The target is a GIY-YIG nuclease from Alphaproteobacteria: MSGGWVYIMTNRPDGTLYIGVTADLARRAFQHREPVGEGFTKRYGLRMLIWAEWHDSILLAIQREKTINHWRRSWKVALIVKNNPTWANLYGSLNI

The starting binder is a nanobody, numbered sequentially along its chain: QVQLVQSGGGLVQAGGSLRLSCAASVRLSDLLAMGWYRQAPGKQRELVADIASDGGIDYADSGKGRFTISRDNAKNTVYLQMNRLKPEDTAVYYCHALLVTPGRDEAWGQGTQVTVSS

Predicted complex (target, then binder):
């Protein structure tokens, strides 16, 4: 079984959170980024990758994603801030 | 494995106060959150208060304004101060911790009976 990433996107520090799972983090994070323009205003604008966690099994990654998705917001924020207190966009540090 | 040891509780008259304590076997900074739940006879376990590692606090409506959650990181302990207690607050109170480790997300204390007489 291939591994997978659980990841969190946001629109701004302490903003709207999206939790997802993917086998290819760089490609999925790129897909979440939208071109600038008029269509942009109707989208969620979740362009910042702020947290990611590798799992050796995609099935375990899916289970983790479902668990985190049902957490209280305060728990999701605490998870992010533990290793990313400035809410830095991690997309630029990905090896493509 | 995280151990949570509770103390406090007991019998108190309505309008009185109690403070519950919960000591963790690890540093509180190594947890994502700690909090208190309660279960009255015939009811489901419900949130009372939660404090996340970044300081974010959530209170259930039933105790809002009367209950205060706090922590002492030096003692690895979380407290629930309960004021102006009502008979409806009678329940077993459980300490809860949310862990970082996947697959073992939660730990629970042993439970402490709180009984509020009218």
């Amino acid at each position: 079984m291939s591994g997978g990433w659980v990841y969190i996107m946001t629109n701004r520090p302490d903003g709207t959170l999206y939790i997802g799972v993917t086998a290819d983090l760089a490609r999925r994070a790129f897909q979440h980024r939208e071109p600038v323009g008029e269509g942009f205003t109707k989208r969620y604008g979740l362009r910042m990758l702020i947290w990611a966690e590798w799992h050796d099994s995609i099935l375990l990654a899916i289970q983790r994603e479902k668990t985190i998705n049902h957490w209280r917001r305060s728990w999701k924020v605490a998870l992010i801030v533990k290793n990313n207190p400035t809410w830095a966009n991690l997309y630029g540090s990905l090896n493509i | 494995q995280v151990q949570l040891v509770q103390s406090g509780g007991g019998l108190v008259q309505a309008g009185g106060s109690l403070r519950l304590s919960c000591a963790a076997s690890v540093r509180l900074s190594d947890l994502l959150a700690m909090g208190w739940y309660r279960q009255a006879p015939g009811k489901q376990r419900e949130l009372v208060a939660d404090i996340a590692s970044d300081g974010g606090i959530d209170y259930a409506d039933s105790g809002k304004g009367r209950f205060t959650i706090s922590r002492d990181n030096a003692k690895n302990t979380v407290y629930l101060q309960m004021n102006r207690l009502k008979p409806e607050d009678t329940a077993v109170y459980y300490c809860h911790a949310l862990l970082v480790t996947p697959g073992r997300d939660e730990a629970w204390g042993q439970g402490t009976q709180v009984t509020v007489s009218s």

All structures and binding changes described here are computational predictions, not measurements.

## Pro102→Thr

The starting nanobody is the first template, the best design so far against which a variant is judged. Its Pro102, in CDR3, rests against the target's His55 and Arg64. Is the Pro102→Thr variant predicted to hold on to the target more tightly?

Result: Seemingly not; its modelled grip loosens greatly. The variant cannot be placed reliably on the target, so its contacts are unknown. Proline's ring may supply both a compact packing surface and a backbone restraint that threonine lacks.

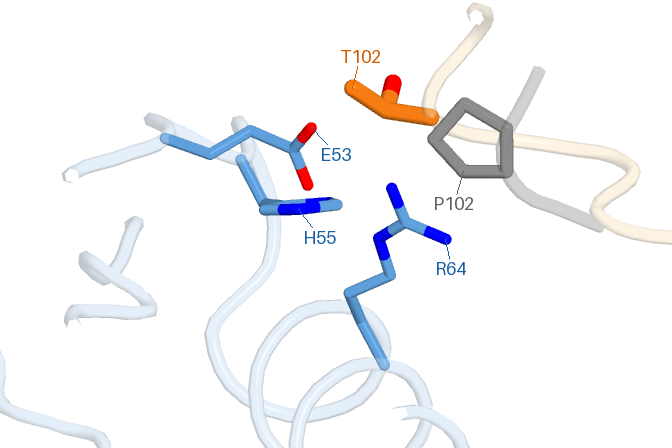
Pro102→Thr, with the old side chain in gray, the new one in orange and the target's Glu53, His55 and Arg64 in blue. These views use one predicted model apiece and draw its polar contacts as dashes; the text goes by what most predictions agree on, which may be fewer bonds.

## Ala52→Thr

Ala52, in the binder's CDR2, sets its methyl group against the target's Ser74. Would Ala52→Thr be considered an affinity-maturing change in the predictions?

Result: Yes, it matures predicted affinity by a wide margin, and the variant becomes the template. Thr52 keeps the Ser74 contact and also reaches Ala78, a turn further along the target helix. The small branched side chain probably fills space that alanine leaves empty. The gain comes even though binder Asp50 stops packing against target Trp75 and binder Asp58 loses its hydrogen bond to target Ser74.

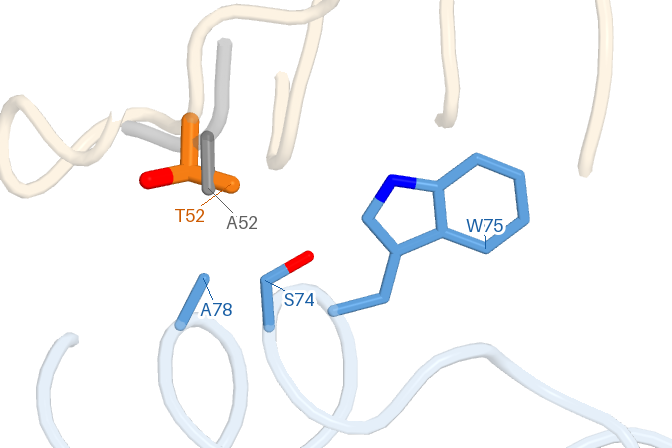
Ala52→Thr beside the target's Ser74, Trp75 and Ala78.

## Leu98→Tyr

Leu98, in the binder's CDR3, lies against the target's Trp71 and Trp75. True or false: the Leu98→Tyr variant would be expected to outperform the template in binding the target.

Result: False, it is predicted to underperform badly, and no dependable bound arrangement emerges. Aromatic rings often pair well with tryptophan, but tyrosine is longer, flatter and more polar than leucine, and it may not fit this space.

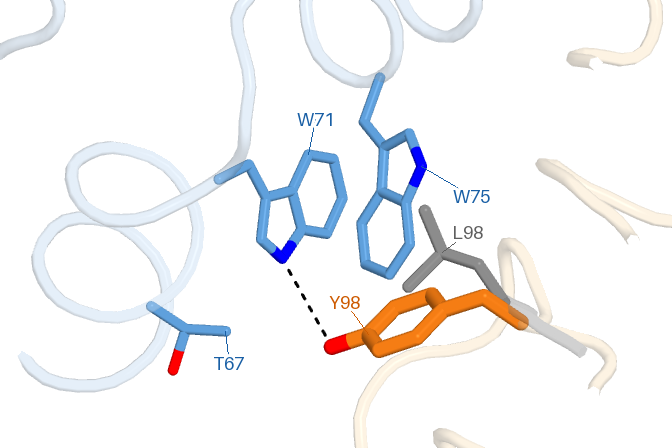
Leu98→Tyr with the target's Thr67, Trp71 and Trp75.

## Asp30→Glu

Asp30, in the binder's CDR1, has no lasting contact with the target. Would Asp30→Glu help or hurt the modelled interaction?

Result: Neither, really; predicted binding is about the same, and the template keeps Asp30. Glu30 also fails to settle against the target. Extending the same negative charge by one methylene group apparently brings no partner within useful reach.

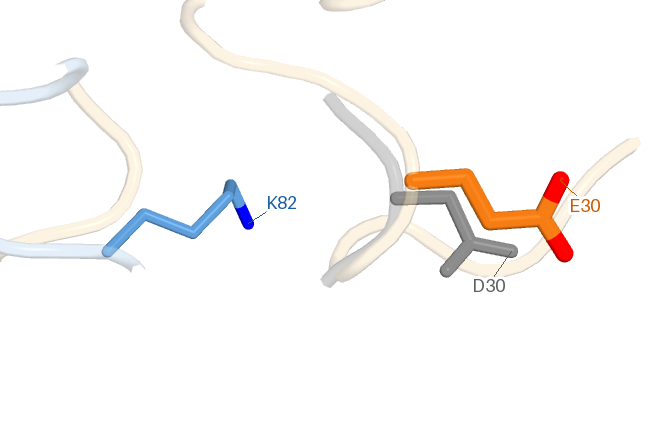
Asp30→Glu shown with the target's Lys82.

## Asp105→Thr

Asp105, in the binder's CDR3, only grazes the target's Thr67. Does the Asp105→Thr variant hold on to the target more tightly in the predictions?

Result: Seemingly not; its computed grip stays similar, and the change is not kept. Thr105 brushes the target's Arg64 instead. Trading one faint contact for another, and losing a charge without evident cost, suggests a position on the fringe of the interface.

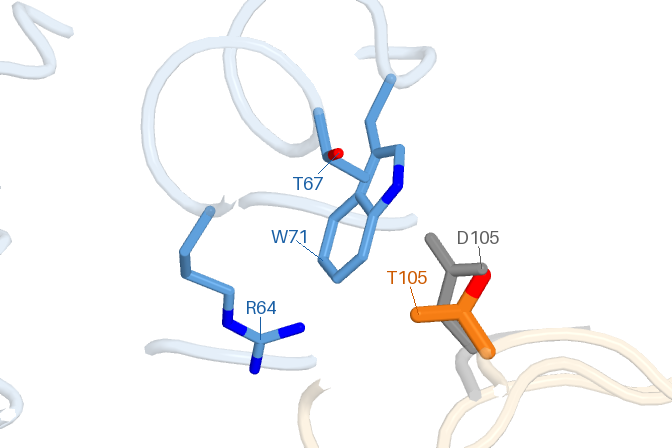
Asp105→Thr with the target's Arg64, Thr67 and Trp71.

## Leu98→His

The template's Leu98 presents a branched hydrocarbon surface to the target's Trp71 and Trp75. Would Leu98→His be expected to act as an affinity-maturing change?

Result: No, it severely erodes predicted affinity. The modelled complex is too uncertain to show what His98 touches. Histidine is smaller than tyrosine, so bulk alone is unlikely to explain both losses. Each puts a flat ring with polar atoms where the tryptophans seem to prefer an aliphatic group.

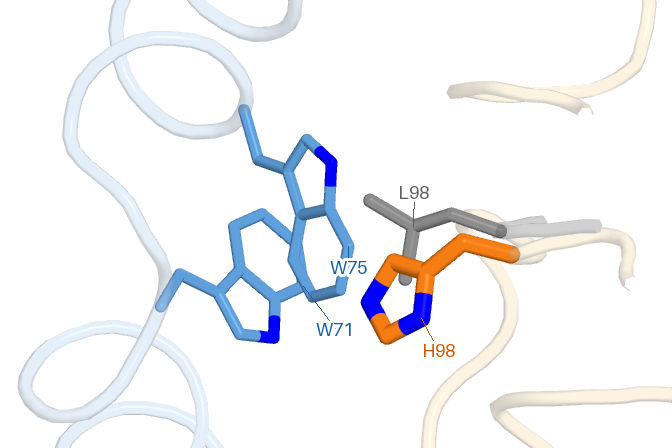
Leu98→His beside the target's Trp71 and Trp75.

## Leu98→Pro

Here proline replaces the same CDR3 leucine that meets the target's Trp71 and Trp75. True or false: the Leu98→Pro variant would outperform the template in computed binding.

Result: False, it is predicted to fall far short. Pro98 still meets target Trp75 but no longer Trp71. Further along the binder's loop, Val100 loses its packing against target Lys82, and Pro102 its packing against target Arg64. Being nonpolar is apparently not enough: proline lacks leucine's reach and may also bend CDR3 out of position.

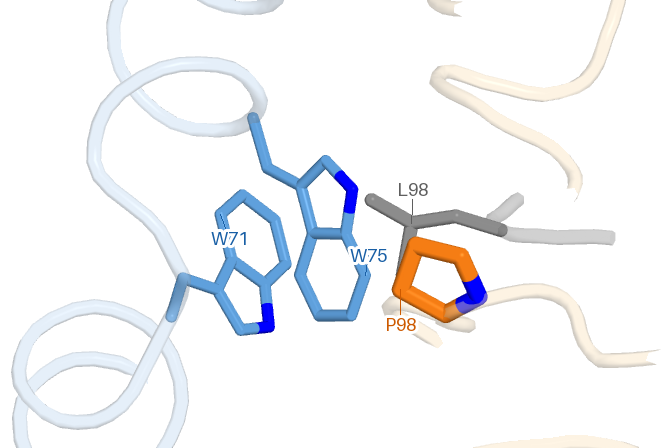
Leu98→Pro beside the target's Trp71 and Trp75.

## Ala33→Met

Ala33, in the binder's CDR1, sits against the target's Trp75 in the starting complex. Would Ala33→Met help or hurt the predicted interaction?

Result: Hurt, with a large drop in computed binding. No trustworthy placement of this variant is found. Methionine can pack well against an indole ring when there is room, so a plausible reading is that the space beside the target's Trp75 takes little more than a methyl group.

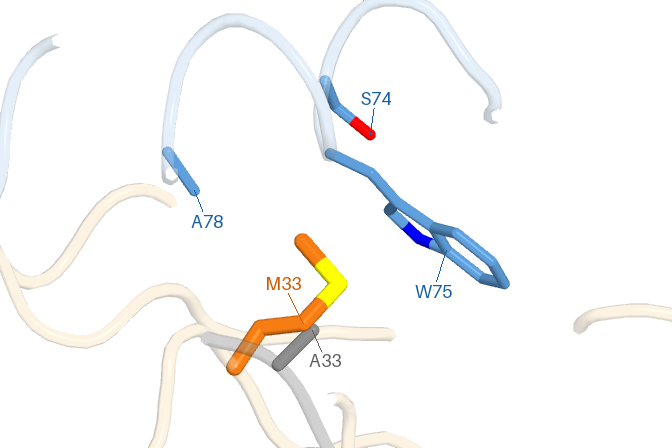
Ala33→Met with the target's Ser74, Trp75 and Ala78.

## Val100→Pro

Val100, in the binder's CDR3, leans on the target's Lys82 and makes a backbone hydrogen bond to the target's Arg64. Is the Val100→Pro variant expected to hold on more tightly?

Result: Seemingly yes; its predicted grip tightens, and Pro100 joins Thr52 in the template. Proline keeps both the hydrogen bond and the packing, so the contacts do not explain the gain. One possibility is that its ring holds the loop closer to the bound shape, leaving less flexibility to give up on binding.

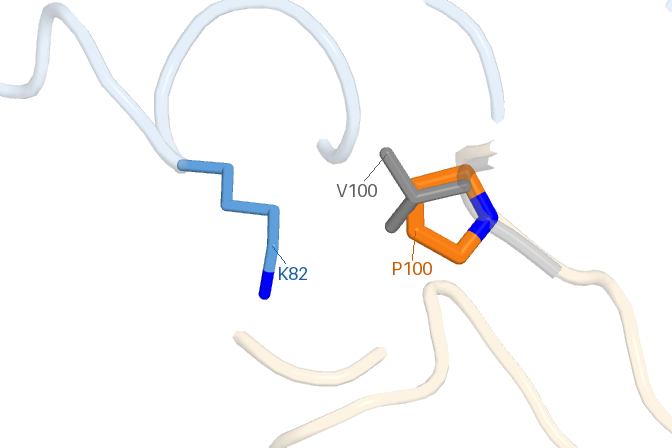
Val100→Pro beside the target's Lys82.

## Asp105→Pro

In the current template, Asp105 of CDR3 makes only glancing contact with the target's Thr67 and Trp71. Would Asp105→Pro count as an affinity-maturing change in the model?

Result: No, predicted affinity stays flat, and Asp105 remains. Pro105 skims the same target residues, while binder Leu32 picks up packing against target Lys82 to no clear benefit. Aspartate, threonine and proline all fare alike here, which suggests that this side chain contributes little.

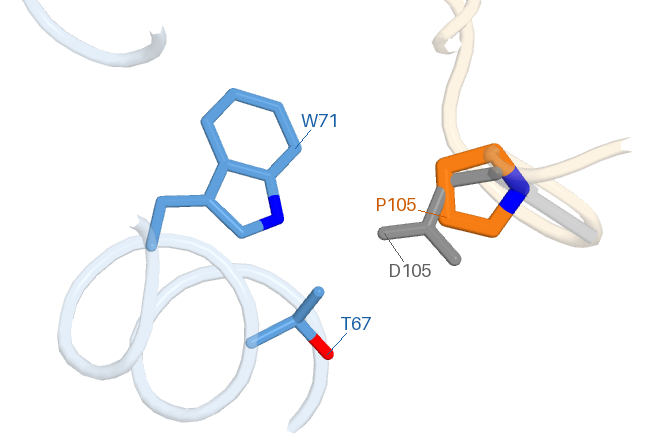
Asp105→Pro with the target's Thr67 and Trp71.

## Leu32→Ile

Leu32, in the binder's CDR1, nestles against a hydrophobic patch formed by the target's Trp71, Ala78 and Leu79. True or false: the Leu32→Ile variant would be predicted to outperform the template.

Result: False, the two roughly tie in modelled binding, so leucine stays. Ile32 keeps the target's Ala78 and Leu79 but exchanges Trp71 for Trp75. Moving the side chain's branch point seems to swap one tryptophan contact for another of similar worth.

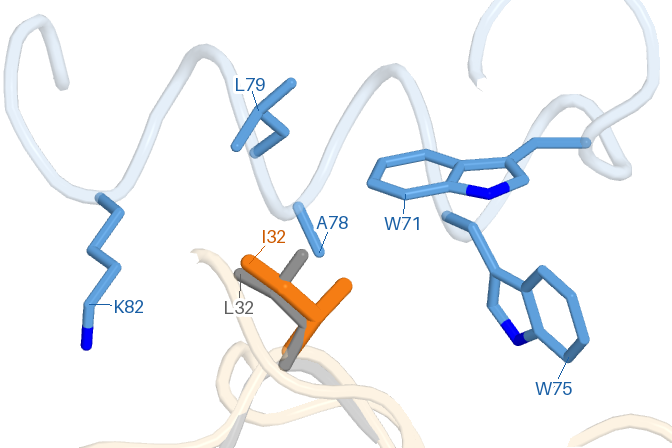
Leu32→Ile among the target's Trp71, Trp75, Ala78, Leu79 and Lys82.

## Thr52→Asn

Thr52, in the binder's CDR2, fits against the target's Ser74 and Ala78. Would Thr52→Asn help or hurt the computed interaction?

Result: Hurt; predicted binding falls sharply. Asn52 makes only weak contact with the target's Ser74, Trp75 and Ala78. Asparagine is polar like threonine, but it branches further from the backbone and has no methyl group. Its flat amide probably cannot reproduce threonine's close fit against the helix.

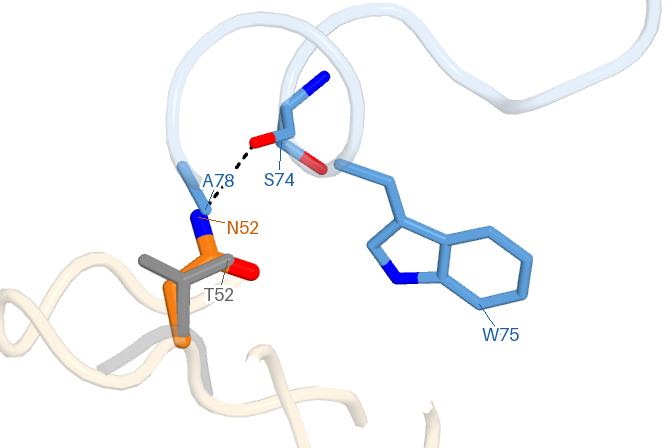
Thr52→Asn beside the target's Ser74, Trp75 and Ala78.

## Asp50→Asn

Asp50, in the binder's CDR2, forms a hydrogen bond with the target's Trp75. Does the Asp50→Asn variant hold on to the target more tightly, as modelled?

Result: Seemingly not; its predicted grip is far looser. Asn50 retains the hydrogen bond, but binder Asp58 loses the salt bridge it makes with target Arg72 in the template. Since the side chain hardly changes in size, charge is a likely cause. A carboxylate is a stronger hydrogen bond acceptor than an amide, and it may also help to hold that arginine near the binder.

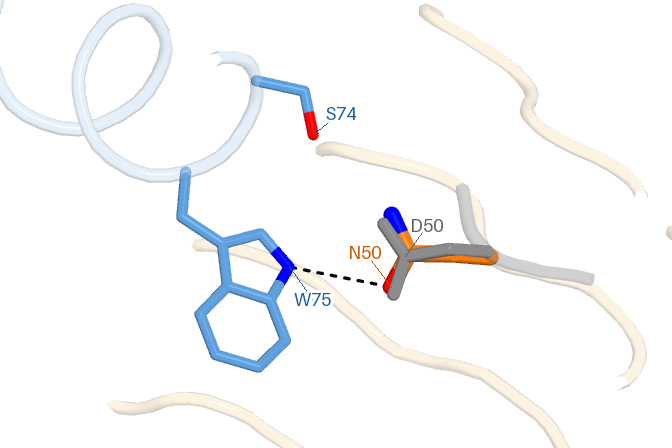
Asp50→Asn with the target's Ser74 and Trp75.

## Asp54→Glu

Asp54, in the binder's CDR2, lies against the target's Val81. Would Asp54→Glu be predicted to be an affinity-maturing change?

Result: No, computed affinity stays level, and the template is unchanged. Glu54 rests against the same valine and gains nothing else. A nonpolar side chain offers no charge or hydrogen bond to either acid, which may be why the extra length makes little difference.

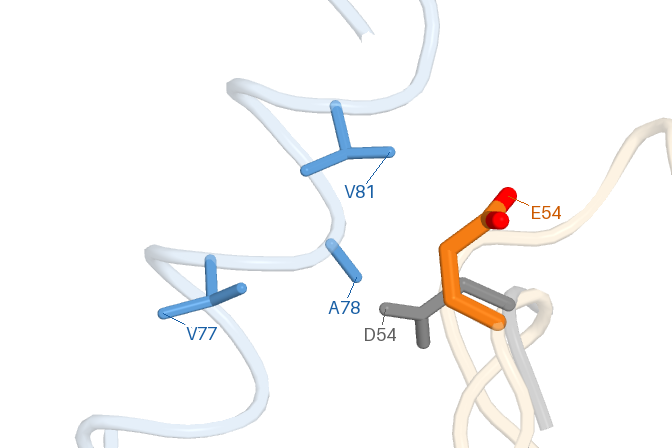
Asp54→Glu with the target's Val77, Ala78 and Val81.

## Asp54→Pro

This variant puts proline in place of the binder's Asp54, next to the target's Val81. True or false: the Asp54→Pro variant would outperform the template in predicted binding.

Result: True, it is expected to outperform it, and it becomes the template, with Thr52 and Pro100 retained. Pro54 contacts the target's Ala78 as well as Val81. Binder Asp58 regains its hydrogen bond to target Ser74 and gives up its salt bridge with target Arg72. A nonpolar ring plausibly suits this face of the helix better than either acid, and it may also steady the CDR2 turn.

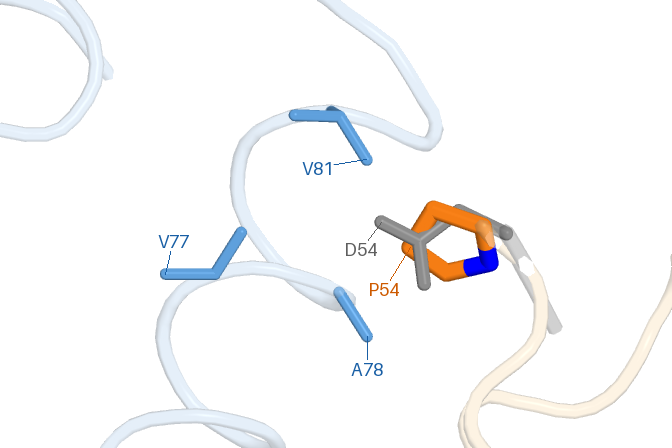
Asp54→Pro with the target's Val77, Ala78 and Val81.

## Thr52→Ile

With Pro54 in place, the binder's Thr52 packs only against the target's Ser74. Would Thr52→Ile help or hurt the modelled interaction?

Result: Hurt; predicted binding weakens. Ile52 still meets Ser74, but binder Pro54 comes away from the target's Ala78 and Val81. New salt bridges from binder Asp50 and Asp58 to target Arg72 do not make up the difference. Isoleucine branches like threonine but is larger and has no hydroxyl, so it may prop the neighbouring part of CDR2 off the helix.

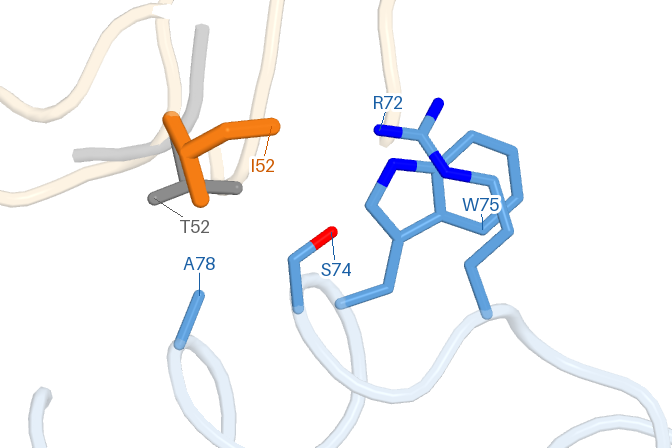
Thr52→Ile with the target's Arg72, Ser74, Trp75 and Ala78.

## Pro102→Asp

Pro102, in the template's CDR3, still sits against the target's His55 and Arg64. Would Pro102→Asp be considered affinity-maturing in the predictions?

Result: No, it erodes predicted affinity heavily, and Pro102 stays. Asp102 keeps the His55 contact but loses Arg64, forming no salt bridge despite the opposite charges. Renewed packing of binder Ala33 against target Trp75 does not compensate. As with threonine at this position, the likely cost is the loss of proline's rigid, nonpolar ring.

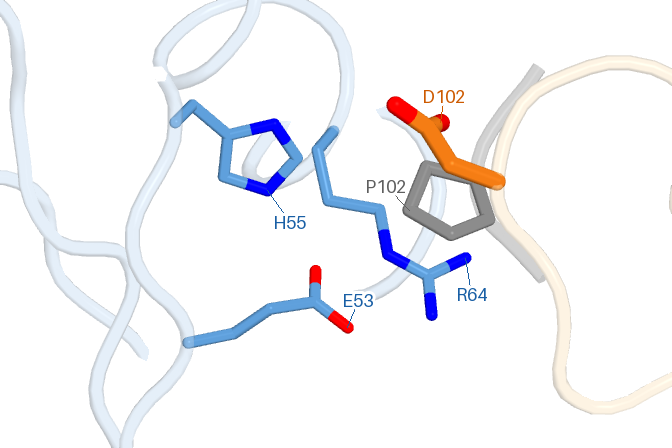
Pro102→Asp with the target's Glu53, His55 and Arg64.

## The best design

The best design carries Ala52→Thr, Asp54→Pro and Val100→Pro. It is predicted to bind far better than the starting nanobody, and its interface is modelled with confidence.

Its sequence is: QVQLVQSGGGLVQAGGSLRLSCAASVRLSDLLAMGWYRQAPGKQRELVADITSPGGIDYADSGKGRFTISRDNAKNTVYLQMNRLKPEDTAVYYCHALLPTPGRDEAWGQGTQVTVSS

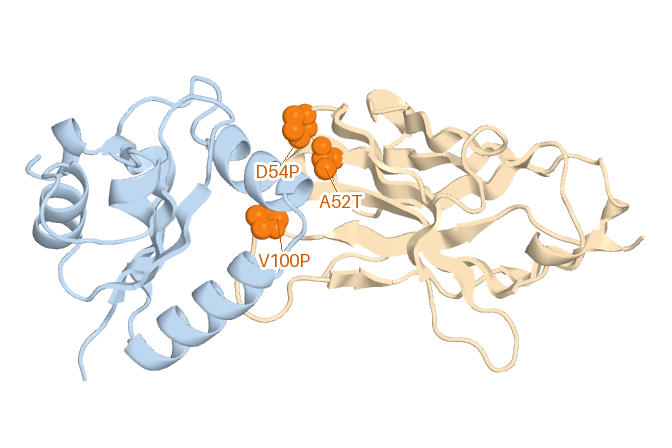
The whole final complex, with the target in pale blue, the binder in pale orange and the side chains that differ from the start as orange spheres.

## What this target wants from a binder

The predictions favor aliphatic packing around the target's Trp71 and Trp75. Binder Leu98 meets both, with His96 alongside at Trp75, and either leucine or isoleucine at binder position 32 covers the target's Ala78 and Leu79. Along the target helix from Ser74 to Val81, they favor compact CDR2 side chains: threonine at 52, proline at 54, and a charged aspartate at 50 to hydrogen bond with target Trp75.

In CDR3, they favor proline at 100 against target Lys82 and at 102 against target His55 and Arg64. Backbone hydrogen bonds from binder Ser29 to target Lys82 and from binder Pro100 to target Arg64 complete the modelled interface, together with the hydrogen bond between binder Asp58 and target Ser74. The changes tried at binder positions 30 and 105 make little difference.

On the binder, the predictions argue against tyrosine, histidine or proline at 98, a long side chain such as methionine at 33, asparagine or isoleucine at 52, a neutral amide at 50, and threonine or aspartate at 102. Proline is favored where it preserves or extends close packing, but not where it gives up a needed reach.